# Redesigning a Three-Helix Minibinder Against the Kinase RsbW

The target is the serine/threonine-protein kinase RsbW from Candidatus Kryptonia.

Target sequence: MTLEIKERLDIGKISDLRAKVKDFLLSNEIDDETAGDVELVVSEILTNIYKHSYKGNDGDVVIRVWVNDEKIEISIRDFGEKFAPEKVKEPDPEVLADHGYGLYIASQIMDKIEYILSHESGMEVILTKYLKKNG

Starting binder sequence: QSIEEKVDRLKKAYKKHQARELGIDEDDEDEEQREAYRDLADWNPESIRRFFRKILEKLEERERSQ

Structure prediction before any mutation:
Amino acid sequence: MTLEIKERLDIGKISDLRAKVKDFLLSNEIDDETAGDVELVVSEILTNIYKHSYKGNDGDVVIRVWVNDEKIEISIRDFGEKFAPEKVKEPDPEVLADHGYGLYIASQIMDKIEYILSHESGMEVILTKYLKKNG
Amino acid sequence: QSIEEKVDRLKKAYKKHQARELGIDEDDEDEEQREAYRDLADWNPESIRRFFRKILEKLEERERSQ
């Protein structure tokens, strides 16, 4: 099953976009905990795109989701300025308010995170979570 | 001083951080800005609580091992 969302990302759209991804996962028999975890990751990635790729301005985003028995795969594509992904480091709660933990959160929830910087403009992140089989 | 009280504080700091990243002003007279802030404030995923609880437990374990 696949979902494709093409939207203009603005301040009020992040909530709607992450909810659409969660609802799609729930509709495809993904459990509530897993769908909620992925929703949190999508929220973090969209926040990073809004702030870093579009510098707090509106910009287009394409979200694609693939779900099968083996995995969830999500692509989030922007057309803004490329930015260097931060190194994934374990956060220090004492400084949480000064630094976002978005990539760390994503790394704890997803099994694989890939950045594609080779597009002519913008960036793409591919997120993979493998599903446990019965057993 | 309980783990859950610390988790609650980290959640509040997280939401303030997200508001700053998105440029959402809780005191703005613009209803769209206030609505965006309310949507952020009302969003309370259990996943973020589990995440902060996990981090706090790791830190307490390290302190006992030092």

Every structure and every binding outcome described here was computed, not measured in the laboratory.

## 1. W43Y/R50A

The first variant changed two binder residues. Trp43, in the loop before helix 3, packed against the target's Arg18, Glu39, Leu40 and Ser43. Arg50, on helix 3, formed salt bridges with the target's Glu33 and Asp37.

The pair was predicted to impair binding, so the starting design remained the running best. Tyr43 still lay against Arg18, Glu39 and Leu40, and it gained a hydrogen bond to the backbone of Leu40, but it no longer packed on Ser43. Ala50 made no lasting contact with the target. A likely reason is that alanine cannot replace arginine's charge beside two acidic residues, though the smaller aromatic ring at 43 may also have contributed.

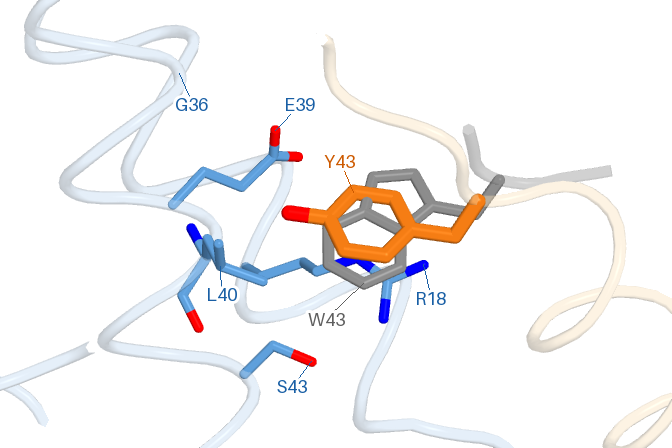
Close-up of W43Y, with the old side chain in gray, the new one in orange and the target's Arg18, Gly36, Glu39, Leu40 and Ser43 in blue. These views use one predicted model apiece and draw its polar contacts as dashes; the text counts only contacts that most of the models share.

## 2. I24V/L59Q

This variant trimmed Ile24, in the loop after helix 1, to valine and replaced Leu59, on helix 3, with glutamine. In the running best, Ile24 packed on the target's Ile11 and Leu59 on its Pro93, two separate greasy contacts.

It was predicted to impair binding severely and was dropped. The model no longer placed the binder with confidence, so there are no new contacts to read. Valine keeps the hydrophobic character of isoleucine, whereas glutamine puts a polar group against a proline. The second change therefore looks the more disruptive, but the pair was never separated.

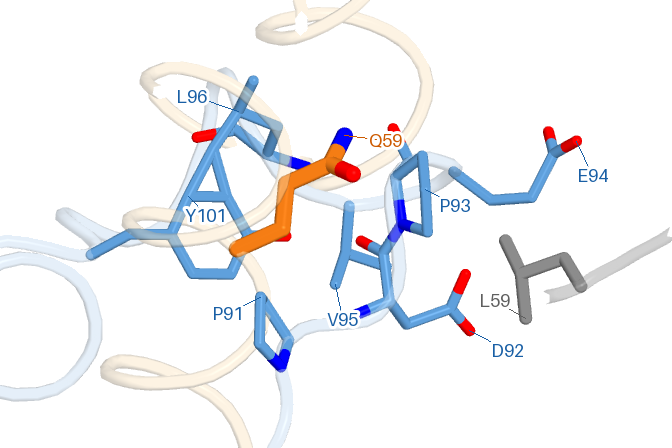
Close-up of L59Q, laid onto the earlier design's pose, near the target's Pro91, Pro93, Glu94 and Leu96.

## 3. H17E/W43G

Here His17, on helix 1, became glutamate, and Trp43 became glycine. His17 packed on the target's His99 and Gly100 and hydrogen-bonded to the backbone of Ala97 and Gly100. Trp43 made the broad contact described in the first variant.

The prediction was a severe loss of binding, and the running best stood. No reliable pose emerged, so the fate of Glu17 could not be judged. Glycine has no side chain with which to cover Arg18, Glu39, Leu40 and Ser43, which is a plausible cause of the loss, but the glutamate was not cleared of blame.

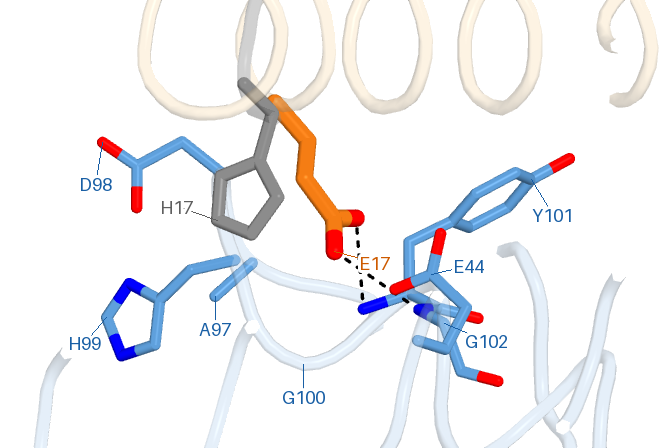
Close-up of H17E, with the target's Ala97, Asp98, His99, Gly100 and Tyr101 among the residues drawn.

## 4. Y14D/K54H

Tyr14, on helix 1, was changed to aspartate, and Lys54, on helix 3, to histidine. Tyr14 packed on the target's Glu44 and hydrogen-bonded to it. Lys54 had no steady contact with the target.

This variant, too, was predicted to impair binding severely, and it was not kept. The binder's placement became uncertain. Aspartate would bring a negative charge towards Glu44, which is also negative, and would give up the aromatic ring; that is the simplest explanation, given that Lys54 was not touching the target.

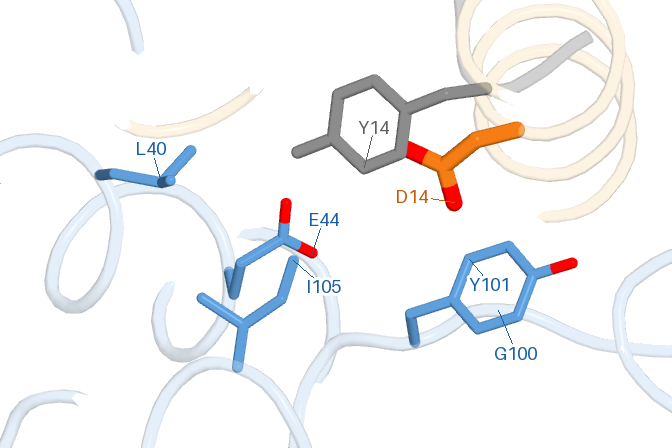
Close-up of Y14D, with the target's Leu40, Glu44, Gly100, Tyr101 and Ile105.

## 5. K58N/L59M

Both changes fell on helix 3. Lys58 had only marginal contact with the target's Tyr104 and Gln108, while Leu59 packed on Pro93. They became asparagine and methionine.

Predicted binding was essentially unchanged, and the running best was retained. Asn58 lost the marginal contact, and Met59 still packed on Pro93. One hydrophobic side chain had replaced another at 59, which probably explains why that contact survived.

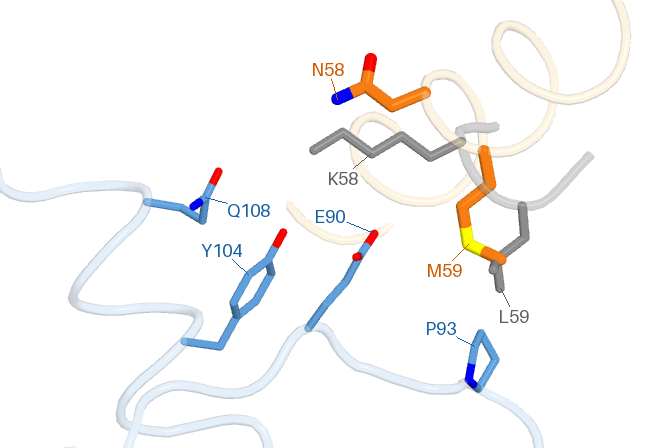
Close-up of L59M and K58N, with the target's Glu90, Pro93, Tyr104 and Gln108.

## 6. Y14K/E21I

Tyr14 was changed again, this time to lysine, together with Glu21, also on helix 1, to isoleucine. Tyr14 still packed on and hydrogen-bonded to the target's Glu44. Glu21 packed on Lys51 and formed a salt bridge with it.

The pair was predicted to impair binding severely, and the running best stayed in place. The model gave no dependable pose. Charge alone does not account for this, since a lysine at 14 could in principle suit Glu44. Loss of the tyrosine's ring, loss of the salt bridge to Lys51, or both may be responsible.

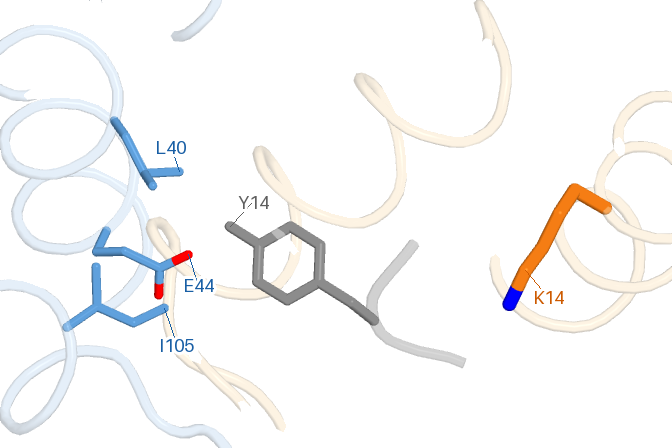
Close-up of Y14K, laid onto the earlier design's pose, with the target's Leu40, Glu44 and Ile105.

## 7. W43M/F51I

This variant replaced two aromatic residues with aliphatic ones. Trp43 packed on the target's Arg18, Glu39, Leu40 and Ser43. Phe51, on helix 3, packed on Tyr104, Ile105 and Gln108.

It was predicted to impair binding, though not drastically, and was set aside. Met43 kept its packing on Arg18, Leu40 and Ser43 but lost Glu39. Ile51 touched Ile105 and Ile109 instead of the earlier trio. Tyr14 gained packing on Ile105, and Leu56 on Pro93, without making up the predicted deficit. The smaller side chains probably covered less of the target, but the two effects cannot be separated.

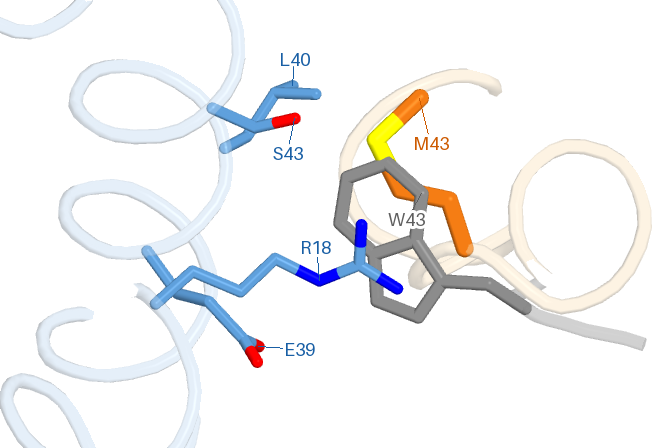
Close-up of W43M, with the target's Arg18, Glu39, Leu40 and Ser43.

## 8. H17F/R20T

Two helix 1 residues changed: His17 to phenylalanine and Arg20 to threonine. His17 packed on the target's His99 and Gly100 and hydrogen-bonded to the backbone of Ala97 and Gly100. Arg20 had no steady contact.

A severe loss of binding was predicted, and the running best did not change. The binder could not be placed confidently. Phenylalanine is large enough to pack but cannot form the side-chain hydrogen bonds that histidine made to this loop, which may be what mattered.

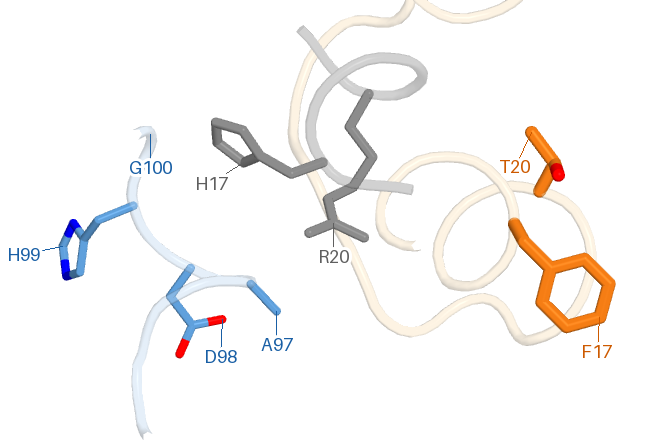
Close-up of H17F and R20T, laid onto the earlier design's pose, with the target's Ala97, Asp98, His99 and Gly100.

## 9. S47I/I48K

These neighbours sit at the start of helix 3. Ser47 packed on the target's Asp37, and Ile48 on Leu40. The variant made them isoleucine and lysine, respectively.

It was predicted to impair binding severely and was rejected. No trustworthy pose remained. The changes set a greasy side chain against an acidic residue and a charged one against a leucine, so each is a poor match for its old partner. Which did more harm is unknown.

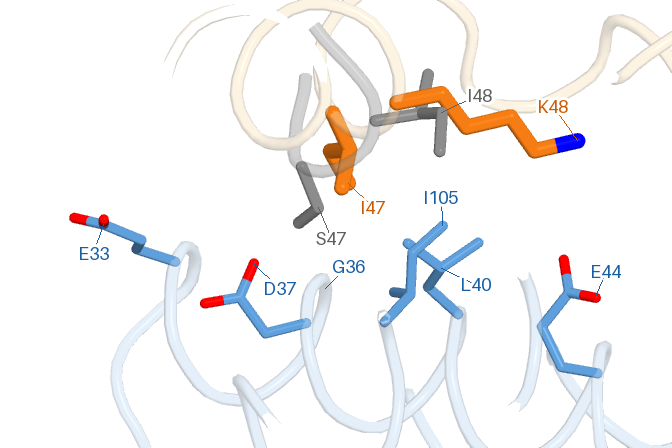
Close-up of S47I and I48K, with the target's Glu33, Asp37, Leu40 and Glu44 among the residues drawn.

## 10. E21M/F51V

Glu21, which packed on the target's Lys51 and held a salt bridge with it, became methionine. Phe51, which packed on Tyr104, Ile105 and Gln108, became valine.

This variant was predicted to improve binding and became the running best. Met21 packed on Thr47, Lys51 and His52, a wider contact than glutamate had made. Val51 touched only Ile109. Elsewhere, Arg9 packed on Leu96, Tyr14 packed on Ile105 and Arg20 hydrogen-bonded to the backbone of Asp98, while Gln18 lost its hydrogen bond to Glu44. Methionine's long, uncharged side chain may explain the broader packing at 21, but the predicted gain belongs to the pair.

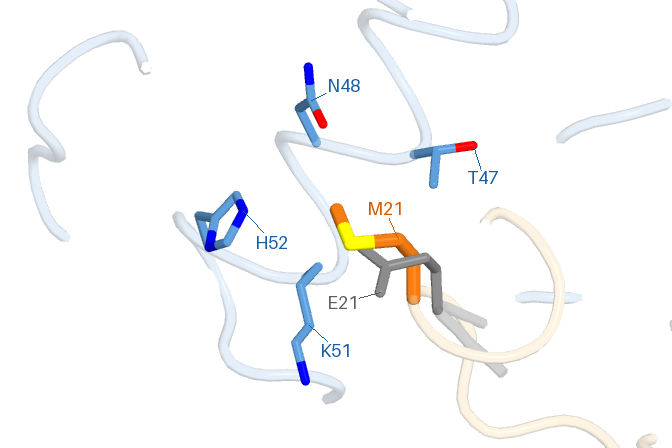
Close-up of E21M, with the target's Thr47, Asn48, Lys51 and His52.

## 11. H17E/K58R

Glutamate was placed at 17 again, now in the new running best and alongside K58R on helix 3. His17 packed on the target's His99 and Gly100; Lys58 hydrogen-bonded to Gln108.

Predicted binding hardly moved, so neither change was carried forward. Glu17 had only a slight contact with His99. Arg58 hydrogen-bonded to both Tyr104 and Gln108. Gln18 regained its bond to Glu44 and Val51 packed on Ile105, but Arg20 lost a salt bridge with Asp98. These small gains and losses may have offset one another.

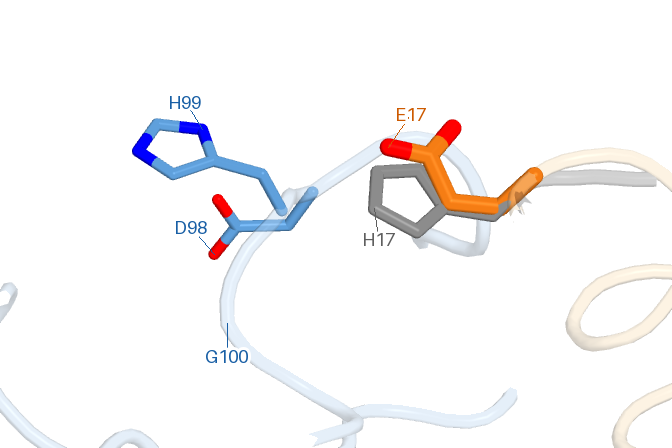
Close-up of H17E, with the target's Asp98, His99 and Gly100.

## 12. H17E/I55L

The same change at 17 was now paired with I55L on helix 3. His17 packed on the target's His99 and Gly100, and Ile55 on Tyr104, Ile105 and Gln108.

The pair was predicted to improve binding greatly, and it became the running best. Glu17 now packed on His99 and Tyr101 and hydrogen-bonded to the backbone of Gly100, Tyr101 and Gly102. Leu55 packed on Glu90, Pro91 and Tyr104. Ala13 and Tyr14 both gained packing on Tyr101, and Arg9 a hydrogen bond to the backbone of Pro93, while Leu10 lost Leu96, Leu22 lost Ile14 and Arg20 lost its salt bridge with Asp98. The new hydrogen bonds at 17 are an attractive explanation, but glutamate did not form them in the previous variant, so they seem to depend on the surrounding pose.

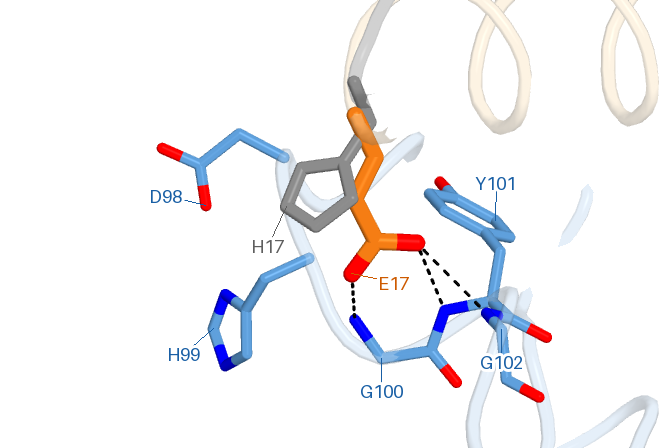
Close-up of H17E, with the target's Asp98, His99, Gly100, Tyr101 and Gly102.

## 13. A19L/R20E

Ala19, on helix 1, made no steady contact with the target. Its neighbour Arg20 hydrogen-bonded to the backbone of Asp98. They were changed to leucine and glutamate.

Predicted binding stayed about the same, and the running best was kept. Leu19 found no steady partner, and Glu20 lost the contact with Asp98. That bond therefore seems to have contributed little, unless the leucine quietly compensated for it.

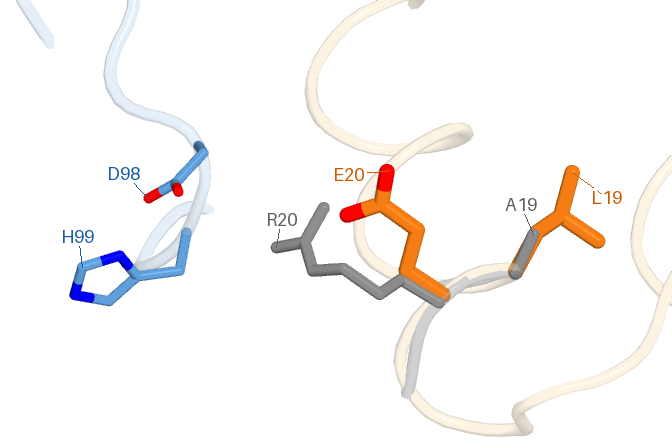
Close-up of R20E and A19L, with the target's Asp98 and His99.

## 14. A41K/K58R

Ala41, on helix 2, had no steady contact with the target. Lys58, on helix 3, formed a salt bridge with Glu90. This variant made them lysine and arginine.

It was predicted to improve binding, and both changes were carried into the running best. Lys41 still had no steady partner, while Arg58 gave up the salt bridge for hydrogen bonds to Tyr104 and Gln108. Arginine can form several hydrogen bonds at once, which may help here, though the contacts do not show what Lys41 contributed.

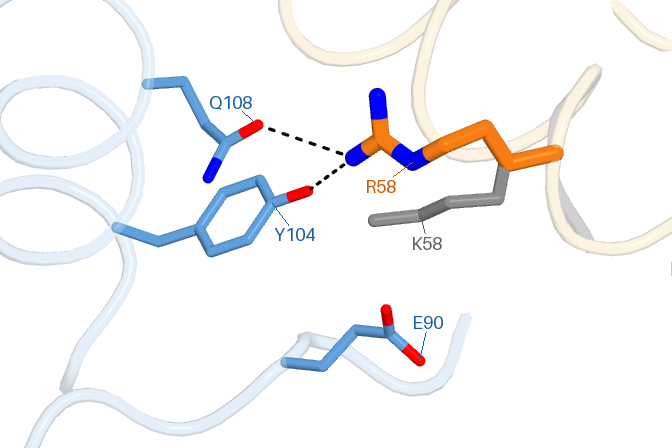
Close-up of K58R, with the target's Glu90, Tyr104 and Gln108.

## 15. W43R/V51L

Trp43, still packed on the target's Arg18, Glu39, Leu40 and Ser43, became arginine. Val51, which now packed on Tyr104, Ile105, Gln108 and Ile109, became leucine.

The variant was predicted to impair binding severely and was discarded. It had no confidently modelled interface. An arginine at 43 would bring positive charge towards the target's Arg18 in place of a broad aromatic surface, a likely source of trouble, although the larger side chain at 51 may have added to it.

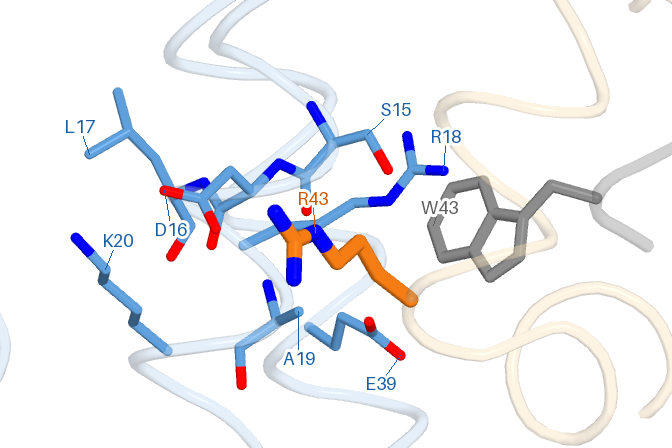
Close-up of W43R, laid onto the earlier design's pose, with the target's Ser15, Arg18, Lys20 and Glu39 among the residues drawn.

## 16. D39I/W43G

Asp39, on helix 2, formed a salt bridge with the target's Arg18, the same residue that Trp43 packed against. The variant turned them into isoleucine and glycine.

Binding was predicted to suffer severely, and the running best was unchanged. The pose was again unreliable. Isoleucine cannot pair with arginine's charge and glycine cannot cover its side chain, so Arg18 probably lost both of these partners at once.

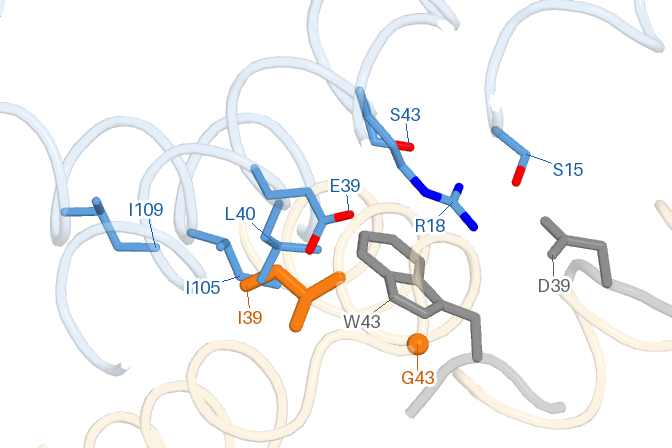
Close-up of W43G and D39I, laid onto the earlier design's pose, with the target's Arg18, Glu39, Leu40 and Ser43 among the residues drawn.

## 17. I24Q/D39E

Ile24, packed on the target's Ile11, became glutamine. Asp39, in its salt bridge with Arg18, became glutamate.

The pair was predicted to impair binding severely, and the running best was retained. No confident placement survived. Glutamate keeps the negative charge, so loss of charge cannot be the reason; its extra length, or glutamine's polarity against Ile11, might be.

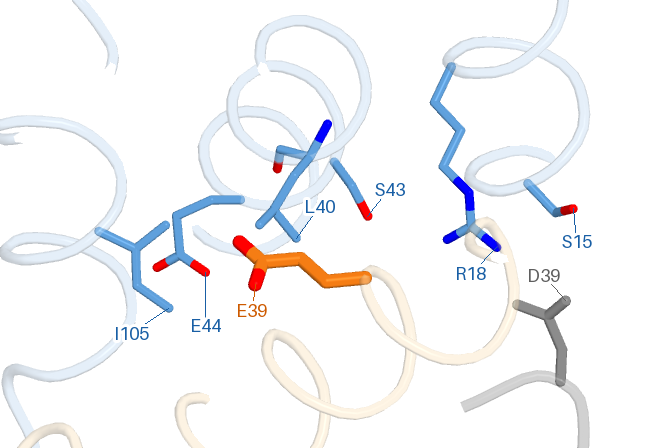
Close-up of D39E, laid onto the earlier design's pose, with the target's Ser15, Arg18, Leu40 and Ser43 among the residues drawn.

## The best design

The best design overall is the variant from section 14. It carries H17E, E21M, A41K, F51V, I55L and K58R, and is predicted to bind far better than the starting design.

Final binder sequence: QSIEEKVDRLKKAYKKEQARMLGIDEDDEDEEQREAYRDLKDWNPESIRRVFRKLLERLEERERSQ

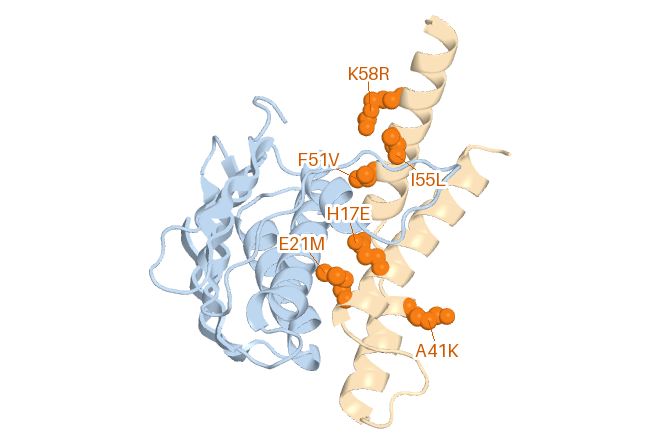
The whole final complex, with the target in pale blue, the binder in pale orange and the side chains that differ from the start shown as orange spheres.

## What this target wants from a binder

The predictions favor a broad, uncharged residue at 43, against the target's Arg18, Glu39, Leu40 and Ser43. Tryptophan outperformed every replacement there: tyrosine and methionine came with a predicted loss, glycine and arginine with a severe one. Each had a companion change, so the size of the effect at 43 alone is uncertain.

Around this residue, charge should be matched. Asp39 pairs with the target's Arg18, and Arg50 with Glu33 and Asp37. Changes at both positions accompanied predicted losses, though never alone.

On helix 1, tyrosine is the safest choice at 14, since aspartate and lysine both appeared in severely weakened predictions. Methionine suits 21, where it packs along Thr47, Asn48, Lys51 and His52, but isoleucine did poorly in its one pairing. Glutamate at 17 can hydrogen-bond to the backbone of Gly100, Tyr101 and Gly102, yet its predicted value ranged from poor to excellent with its companions. Position 20 appears tolerant.

Hydrophobic residues are favored at 24, facing Ile11; at 48, facing Leu40; and at 55 and 59, near Pro91 and Pro93. Leucine and methionine were interchangeable at 59, within the limits of a paired test. Valine at 51 and arginine at 58 belong to the best design, but neither was isolated.

The main things to avoid are a polar side chain against the greasy patches, a charge facing its like, and the loss of bulk at 43. Changes are best tested singly, because pairs leave the credit and the blame unresolved.